Designing a minibinder against a blue light sensor protein

A tryptophan, sharing a loop with a proline and an arginine, is the landmark of this site on a blue light sensor protein from the Telluria group. The binder is a helical protein of 86 residues. All structures and binding outcomes here are computed, not measured.

Target sequence: MSINQLVYVSQAVRKMSVDDLRDIHAQARSNNELVDVTGSLFYNGGWFLQVLEGPAPTLSKLYQKIERDPRHKNSRVLYNEPASFRTFPRWNMNMTNLDERQADKYDELVEVMEAVRANRKIGSASPAVTLLKIFKG

Starting binder: NELIEKILEELEPIADKMLKELYEEYKAGKLSDLIAYFDVQGVEFIINMAAKRAAIKLGFTAKEYYELHGKAMDIADKINRKYFGN

A model of the two together, with the target as the first chain:
């Protein structure tokens, strides 16, 4: 069975509290559990970055639902590529708040999210190319 | 698989150090239950990415990586229970 890895970014409609993130995480886990999707969700600087892994038709349908979620806006897919295996095979959704704690342990990912917000490259590479190297290998 | 066990031996002390530091902050009253919950997930993400990096370097198949991932997360779960009691 082939899988894709889809990564998107979006803007939160307001600064998210830890309780907001709990609610978002619970909904993401519930939605993904039903449809054979795994992934990880990151929040930094008022923006989300999410990695989704699963069958391509499933990811397309799930992204349409995610795109309409009123808690964020201006979502855009950075890449959607076939993958040899899942990066997060045990997680319907892992979630990390990069604003609160241990941001320095996530420097590469925070730098990508900052570049996306600023519409800039990271050195000579686009954010999408950088994320492919991080998540897809 | 002996390569998997070597990788796990390297990852376990890293996971222990990160979760211990988190637990010390939590025990000191510096983190709410919910913040600690998300921070633990962040540690699991970091350990998983270290495991995946090792798997790519060593040319693991999907089956080998899934075994490594499962065992790495089991180790993180065990350490989490040691400190947080769950």
């Amino acid at each position: 069975m082939s899988i894709n890895q889809l990564v998107y970014v979006s803007q939160a409609v307001r600064k998210m509290s830890v309780d907001d993130l709990r609610d978002i995480h619970a909904q993401a886990r519930s939605n993904n559990e039903l449809v054979d999707v795994t992934g990880s969700l990151f929040y930094n600087g008022g923006w989300f970055l999410q990695v989704l892994e699963g069958p391509a038709p499933t990811l397309s349908k799930l992204y349409q639902k995610i795109e309409r979620d009123p808690r964020h806006k201006n979502s855009r897919v950075l890449y959607n590529e076939p993958a040899s295996f899942r990066t997060f095979p045990r997680w319907n959704m892992n979630m990390t708040n990069l604003d609160e704690r241990q941001a320095d342990k996530y420097d590469e990912l925070v730098e990508v999210m900052e570049a996306v917000r600023a519409n800039r490259k990271i050195g000579s590479a686009s954010p999408a190319v950088t994320l492919l190297k991080i998540f897809k290998g | 698989n002996e390569l998997i066990e070597k990788i796990l031996e390297e990852l376990e002390p890293i996971a222990d150090k990160m979760l211990k530091e988190l637990y010390e902050e939590y025990k000191a009253g510096k983190l709410s239950d919910l913040i600690a919950y998300f921070d633990v997930q962040g540690v699991e993400f970091i350990i998983n990415m270290a495991a995946k990096r090792a798997a790519i370097k060593l040319g693991f198949t999907a089956k080998e990586y899934y075994e490594l991932h499962g065992k790495a997360m089991d180790i993180a779960d065990k350490i989490n229970r040691k400190y947080f009691g769950n």

Each trial alters the reference, the best binder so far. The binder's second helix runs across the site, and its third lies along the target loop containing Trp91.

Trial 1 makes p.Tyr65Leu in the third helix, where the tyrosine rests against target Phe85, Thr87 and Pro89 and hydrogen bonds to the Thr87 backbone. By the model's reckoning, the variant binds far more weakly than the reference. No reliable pose emerges, perhaps because leucine supplies neither the broad ring nor the hydroxyl.

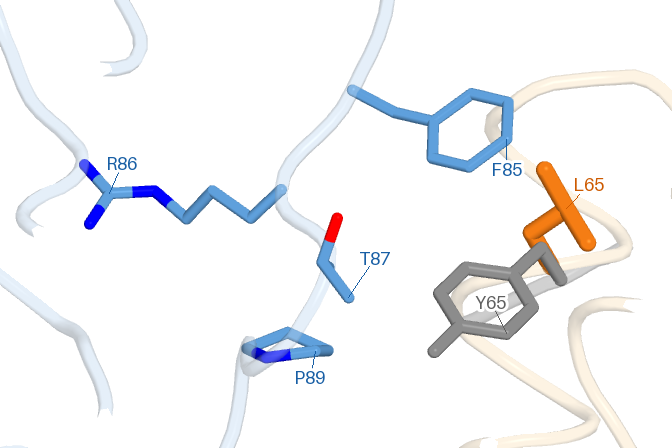
p.Tyr65Leu laid onto the earlier pose near target Phe85, Thr87 and Pro89, with the old side chain gray, the new orange and the target blue. Only one of the repeated predictions is pictured each time, with dashes for its possible hydrogen bonds; the discussion ignores those that don't recur across predictions.

Trial 2 combines p.Leu22Tyr and p.Asn48Phe. The first-helix leucine grazes target Gln102; the second-helix asparagine meets target Trp91 and hydrogen bonds to the Thr87 backbone. The variant is predicted to perform far worse, and its placement is uncertain. Phenylalanine cannot make that bond, but either change could be responsible.

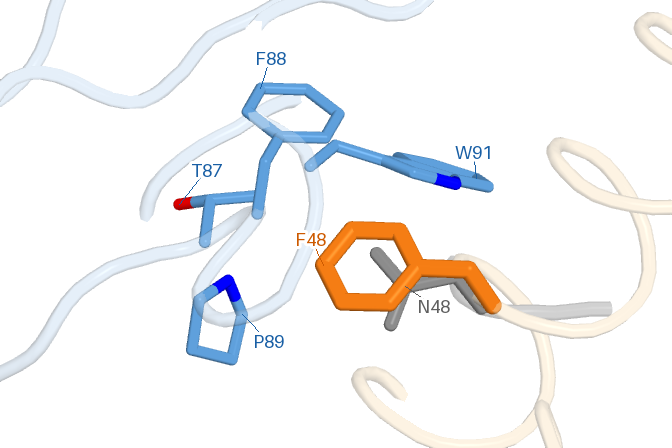
p.Asn48Phe beside target Thr87, Phe88, Pro89 and Trp91.

Trial 3 introduces p.Gly42Tyr in the second helix, where the glycine backbone hydrogen bonds to target Tyr106. Against the reference, the prediction is about equivalent. The ring reaches target Thr96 and Tyr106, but binder Phe45 and Ile46 lose Tyr106, so gains and losses may cancel.

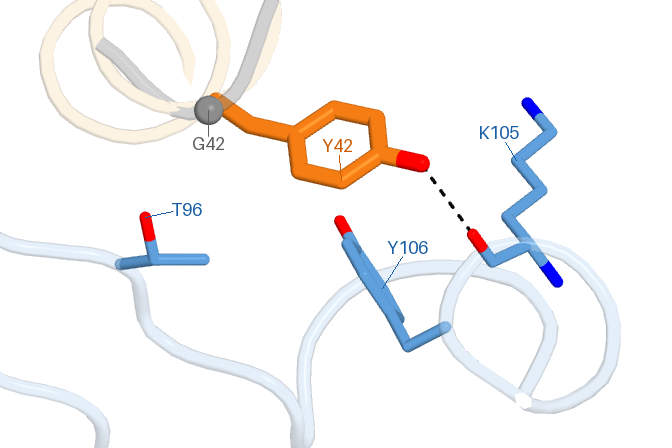
p.Gly42Tyr among target Thr96, Lys105 and Tyr106.

Trial 4 makes p.Gly70Gln in the third helix, where the backbone hydrogen bonds to target Arg90. Modelled in complex, the variant seems no different as a binder. Glutamine only brushes Arg90, suggesting that the original bond matters little.

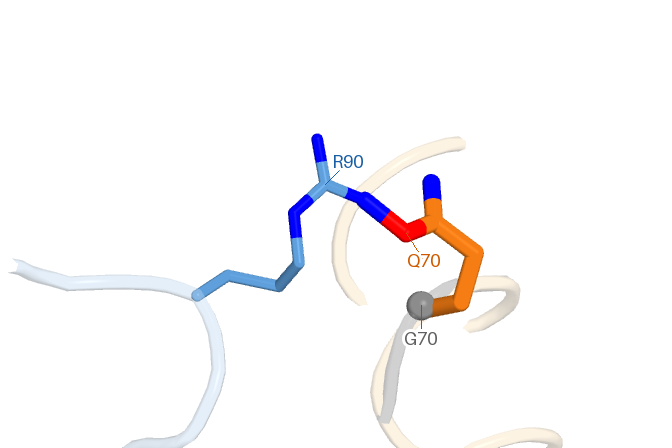
p.Gly70Gln next to target Arg90.

Trial 5 tests p.Phe60Met at a loop residue that scarcely reaches target Phe85. The model rates it about as good a binder as the reference. Methionine makes no lasting contact, as might be expected at the edge of an interface.

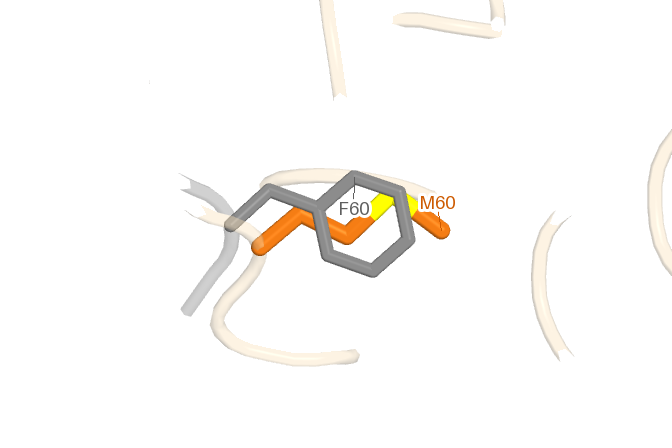
p.Phe60Met, with no target residue close enough to draw.

Trial 6 makes p.Met73Phe in the third helix, where methionine leans on target Trp91. The variant is computed to perform worse. Phenylalanine touches both Arg90 and Trp91, yet binder Met18 loses target Lys105 and binder Lys52 loses target Phe85. A rigid ring may fit less easily than a flexible chain.

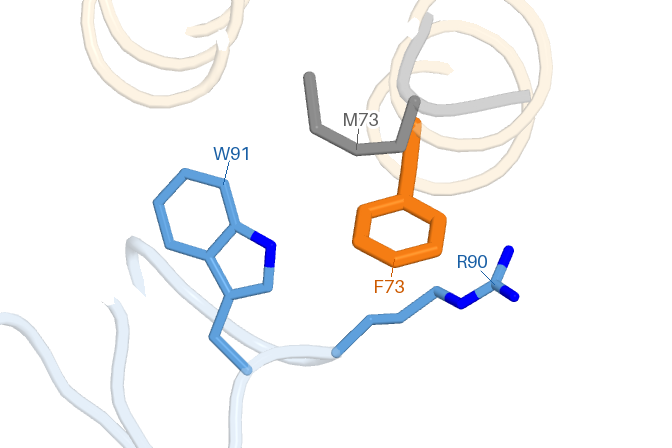
p.Met73Phe against target Arg90 and Trp91.

Trial 7 introduces p.Phe45Tyr in the second helix, where the ring sits among target Phe42, Phe88, Tyr106 and Phe135. Compared with the reference, predicted binding is stronger, and the change is kept. Tyrosine retains those neighbours and adds target Leu109. Its hydroxyl may suit a partly polar pocket, although it shows no hydrogen bond.

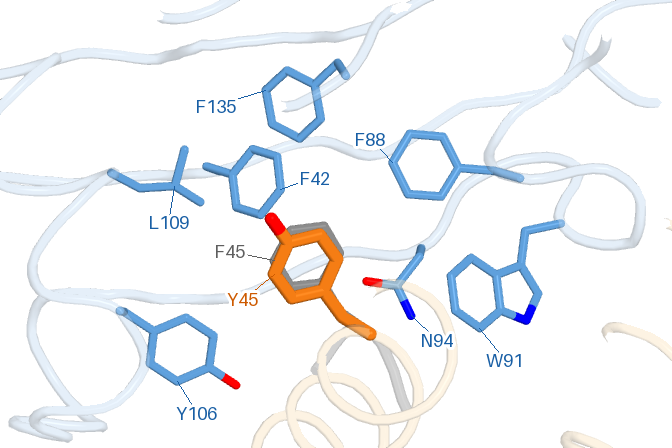
p.Phe45Tyr among target Phe42, Phe88, Tyr106, Leu109 and Phe135.

Trial 8 makes p.His69Asn in the third helix. Histidine contacts target Pro89, Arg90 and Trp91 and hydrogen bonds to the Arg90 backbone. The modelled variant appears to bind more strongly and becomes the reference. Asparagine touches only Pro89, but binder Asn48 gains target Phe88 and binder Asp77 forms a salt bridge with Arg90. The smaller residue may let its neighbours settle closer.

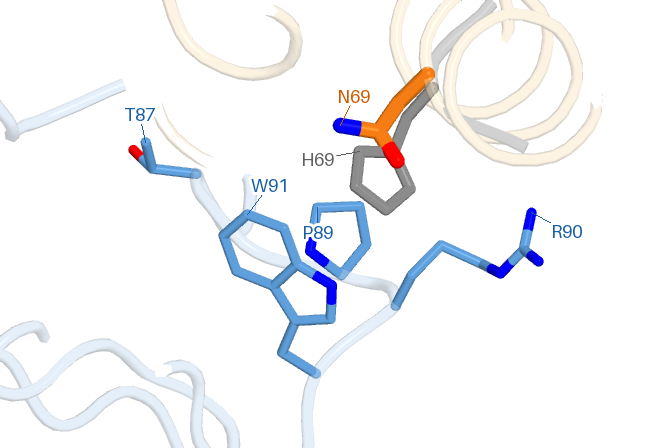
p.His69Asn beside target Pro89, Arg90 and Trp91.

Trial 9 tests p.Tyr65Asn, replacing the ring that lies on target Phe85, Thr87 and Pro89 and bonds to the Thr87 backbone. By the model's estimate, binding is far weaker, with no dependable pose. Neither a greasy nor a small polar substitute serves here, so tyrosine probably contributes reach, packing and hydrogen bonding together.

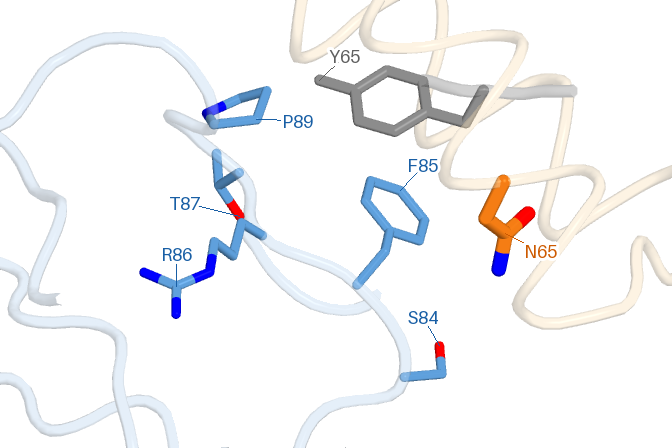
p.Tyr65Asn by target Phe85, Arg86, Thr87 and Pro89.

Trial 10 makes p.Tyr45Thr, removing the ring from target Phe42, Phe88, Tyr106, Leu109 and Phe135. The variant is predicted to perform on par with the reference, which keeps tyrosine. Threonine contacts target Phe42, Trp91 and Tyr106 and hydrogen bonds to Asn94. A ring thus seems optional, with a polar bond perhaps offsetting lost packing.

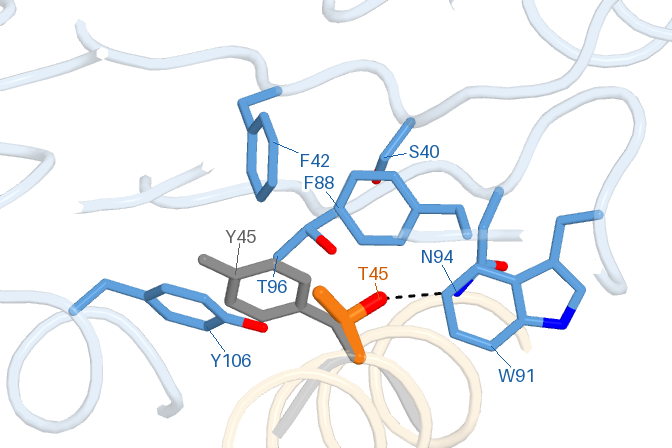
p.Tyr45Thr near target Phe42, Trp91, Asn94 and Tyr106.

Trial 11 pairs p.Tyr37Phe and p.Lys52Leu in the second helix. The tyrosine rests on target His25 and hydrogen bonds to Arg29; the lysine lies against target Thr87. Relative to the reference, the computed binding is stronger, and both changes are carried forward. Phenylalanine keeps His25, leucine meets target Phe85, and binder Met49 gains target Phe135. A nonpolar side chain plausibly suits Phe85, but the individual contributions cannot be separated.

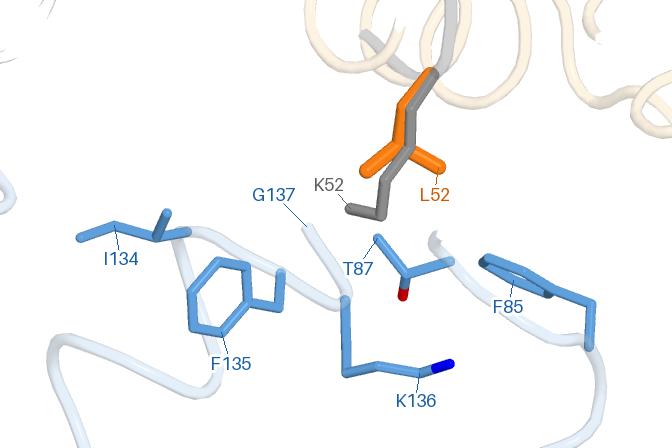
p.Lys52Leu near target Phe85, Thr87 and Phe135.

Trial 12 combines p.Leu31Phe and p.Leu34Phe. Binder Leu31, in a loop, has no persistent target contact, while Leu34, in the second helix, meets target Val18, Asp19 and Arg22. In the modelled complex, the variant seems a weaker binder. Position 31 still makes no steady contact and position 34 loses Asp19. Either ring might fit poorly.

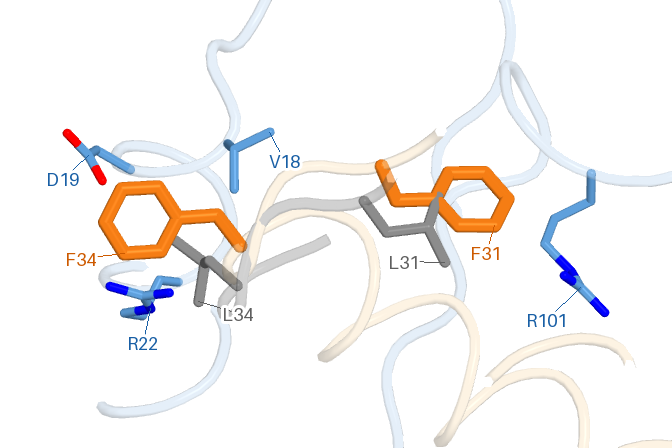
p.Leu31Phe and p.Leu34Phe with target Val18, Asp19, Arg22 and Arg101.

Trial 13 makes p.Ile35Val and p.Ile46Pro in the second helix. The first isoleucine touches target Val18, the second Lys105 and Tyr106. The model judges this a weaker binder than the reference. Valine keeps Val18, whereas proline keeps only Lys105. Proline, which disrupts helical hydrogen bonding, is the likelier cause, though it is not tested alone.

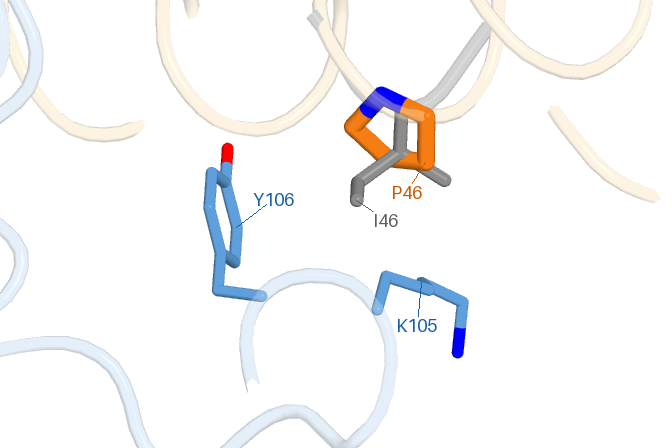
p.Ile46Pro beside target Lys105 and Tyr106.

Trial 14 joins p.Glu44Asn and p.Asn69Gln. The second-helix glutamate lies against target Trp91, and the asparagine against target Pro89. Predicted performance is worse. Both contacts persist and glutamine adds a hydrogen bond to the Pro89 backbone, but binder Asp39 loses its salt bridge to target Arg101 and binder Met73 loses target Arg90. Either change may disturb the fit.

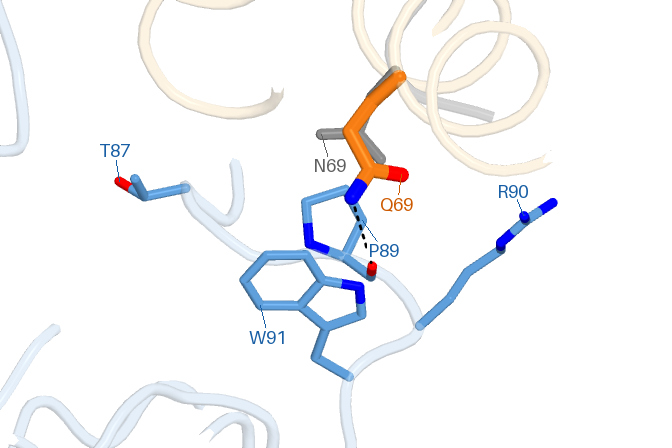
p.Asn69Gln near target Thr87, Pro89, Arg90 and Trp91.

Trial 15 tests p.Leu31Gln at the loop position with no steady target partner. Set against the reference, the prediction is weaker binding. Glutamine finds no partner either, while the bridge from binder Asp39 to target Arg101 disappears and binder Tyr65 loses packing on target Thr87. The effect looks indirect, perhaps acting through the binder's own fold.

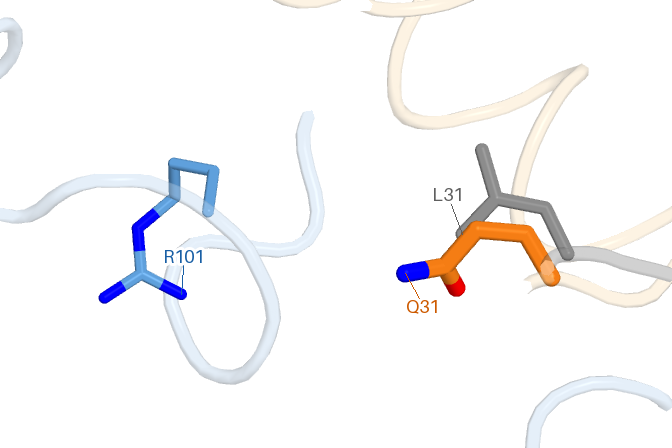
p.Leu31Gln with target Arg101.

Trial 16 makes p.Leu22Ala in the first helix, where leucine now just skims target Arg101. The modelled variant seems about as good a binder. Alanine has no lasting target contact, and binder Gln41 trades its hydrogen bond to target His25 for one to Asn94. The leucine's glancing contact appears dispensable.

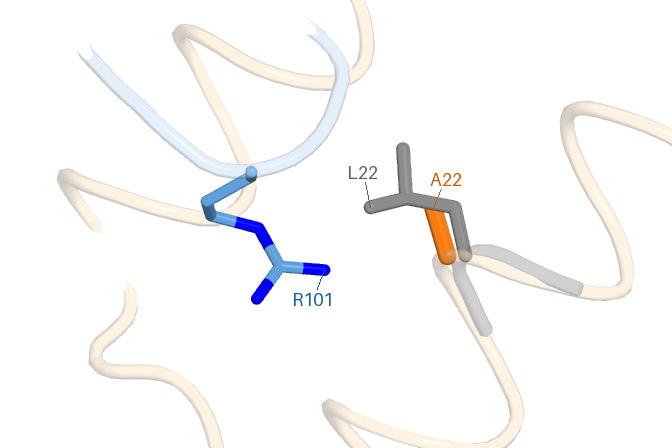
p.Leu22Ala with target Arg101.

Trial 17 introduces p.Gln41Gly in the second helix. The glutamine side chain hydrogen bonds to target His25 and the Met95 backbone, and its own backbone bonds to Asn94. By the model's account, binding is far weaker. Glycine hardly reaches target Asn94, Met95 and Thr96, and binder Phe38 loses target Val18. The change probably removes a polar anchor and may also loosen the helix.

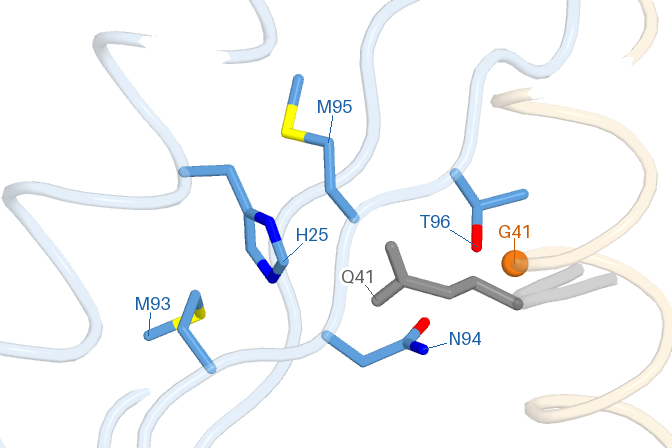
p.Gln41Gly near target His25, Asn94, Met95 and Thr96.

Trial 18 makes p.Glu44Ala at the glutamate resting on target Trp91. The variant is expected to perform worse. Alanine still touches Trp91, but binder Phe38, Met49 and Tyr65 lose packing on target His25, Ile134 and Thr87, respectively. Both shorter replacements at position 44 accompany a decline, so length or charge may help seat the helix.

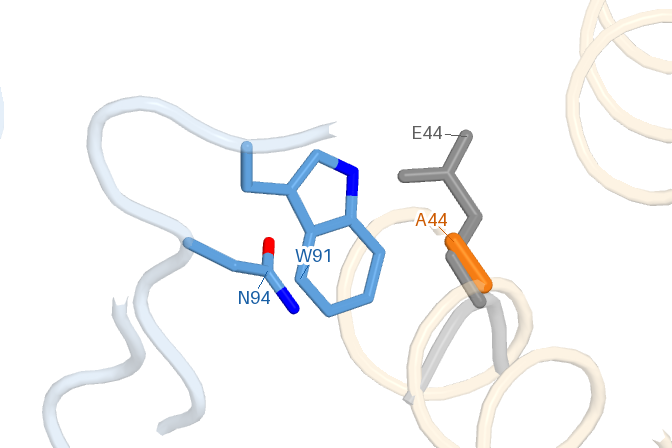
p.Glu44Ala beside target Trp91 and Asn94.

Trial 19 tests p.Arg53Gly in the second helix, where arginine lies against target Ile134 and hydrogen bonds to its backbone. Versus the reference, predicted binding is far weaker. Glycine holds no steady contact and the binder shifts, losing interactions with target Trp91, Asn94 and Arg101. Arginine likely secures this end of the helix, which glycine may also destabilize.

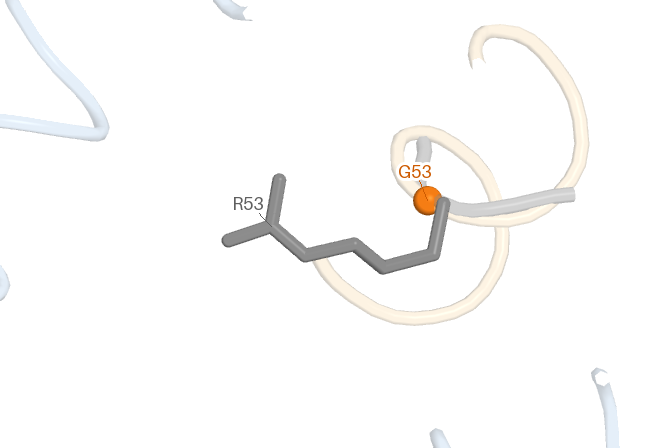
p.Arg53Gly, with the old binder laid onto the new pose and no target residue close enough to draw.

The best design comes from trial 11 and carries p.Tyr37Phe, p.Phe45Tyr, p.Lys52Leu and p.His69Asn. It is predicted to bind far better than the starting binder, with a confidently modelled interface.

Final binder: NELIEKILEELEPIADKMLKELYEEYKAGKLSDLIAFFDVQGVEYIINMAALRAAIKLGFTAKEYYELNGKAMDIADKINRKYFGN

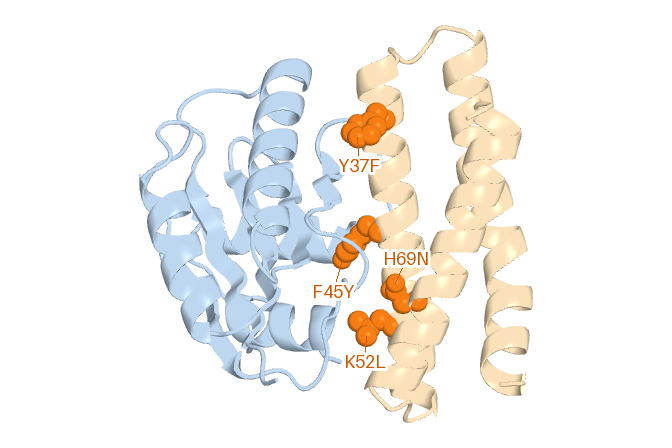
The final complex, with the target pale blue, the binder pale orange and side chains that differ from the start as orange spheres.

For this target, the predictions favor a binder that combines packing with hydrogen bonds to the target's backbone. Binder Tyr65 against target Phe85, Thr87 and Pro89, Gln41 between target His25 and Met95, and Arg53 on target Ile134 appear to carry the interface. Binder Asn48 makes a similar bond to Thr87, though it is never changed alone.

Around these anchors, the predictions favor tyrosine or threonine at binder position 45 in the aromatic pocket, a compact asparagine at 69 by target Pro89, and glutamate at 44 and flexible methionine at 73 against target Trp91. Phenylalanine at 37 and leucine at 52 are favored as a pair. They disfavor shrinking the anchors, replacing binder Leu31 despite its lack of steady contact and, less certainly, placing proline in the second helix or adding rings at positions 34 and 48.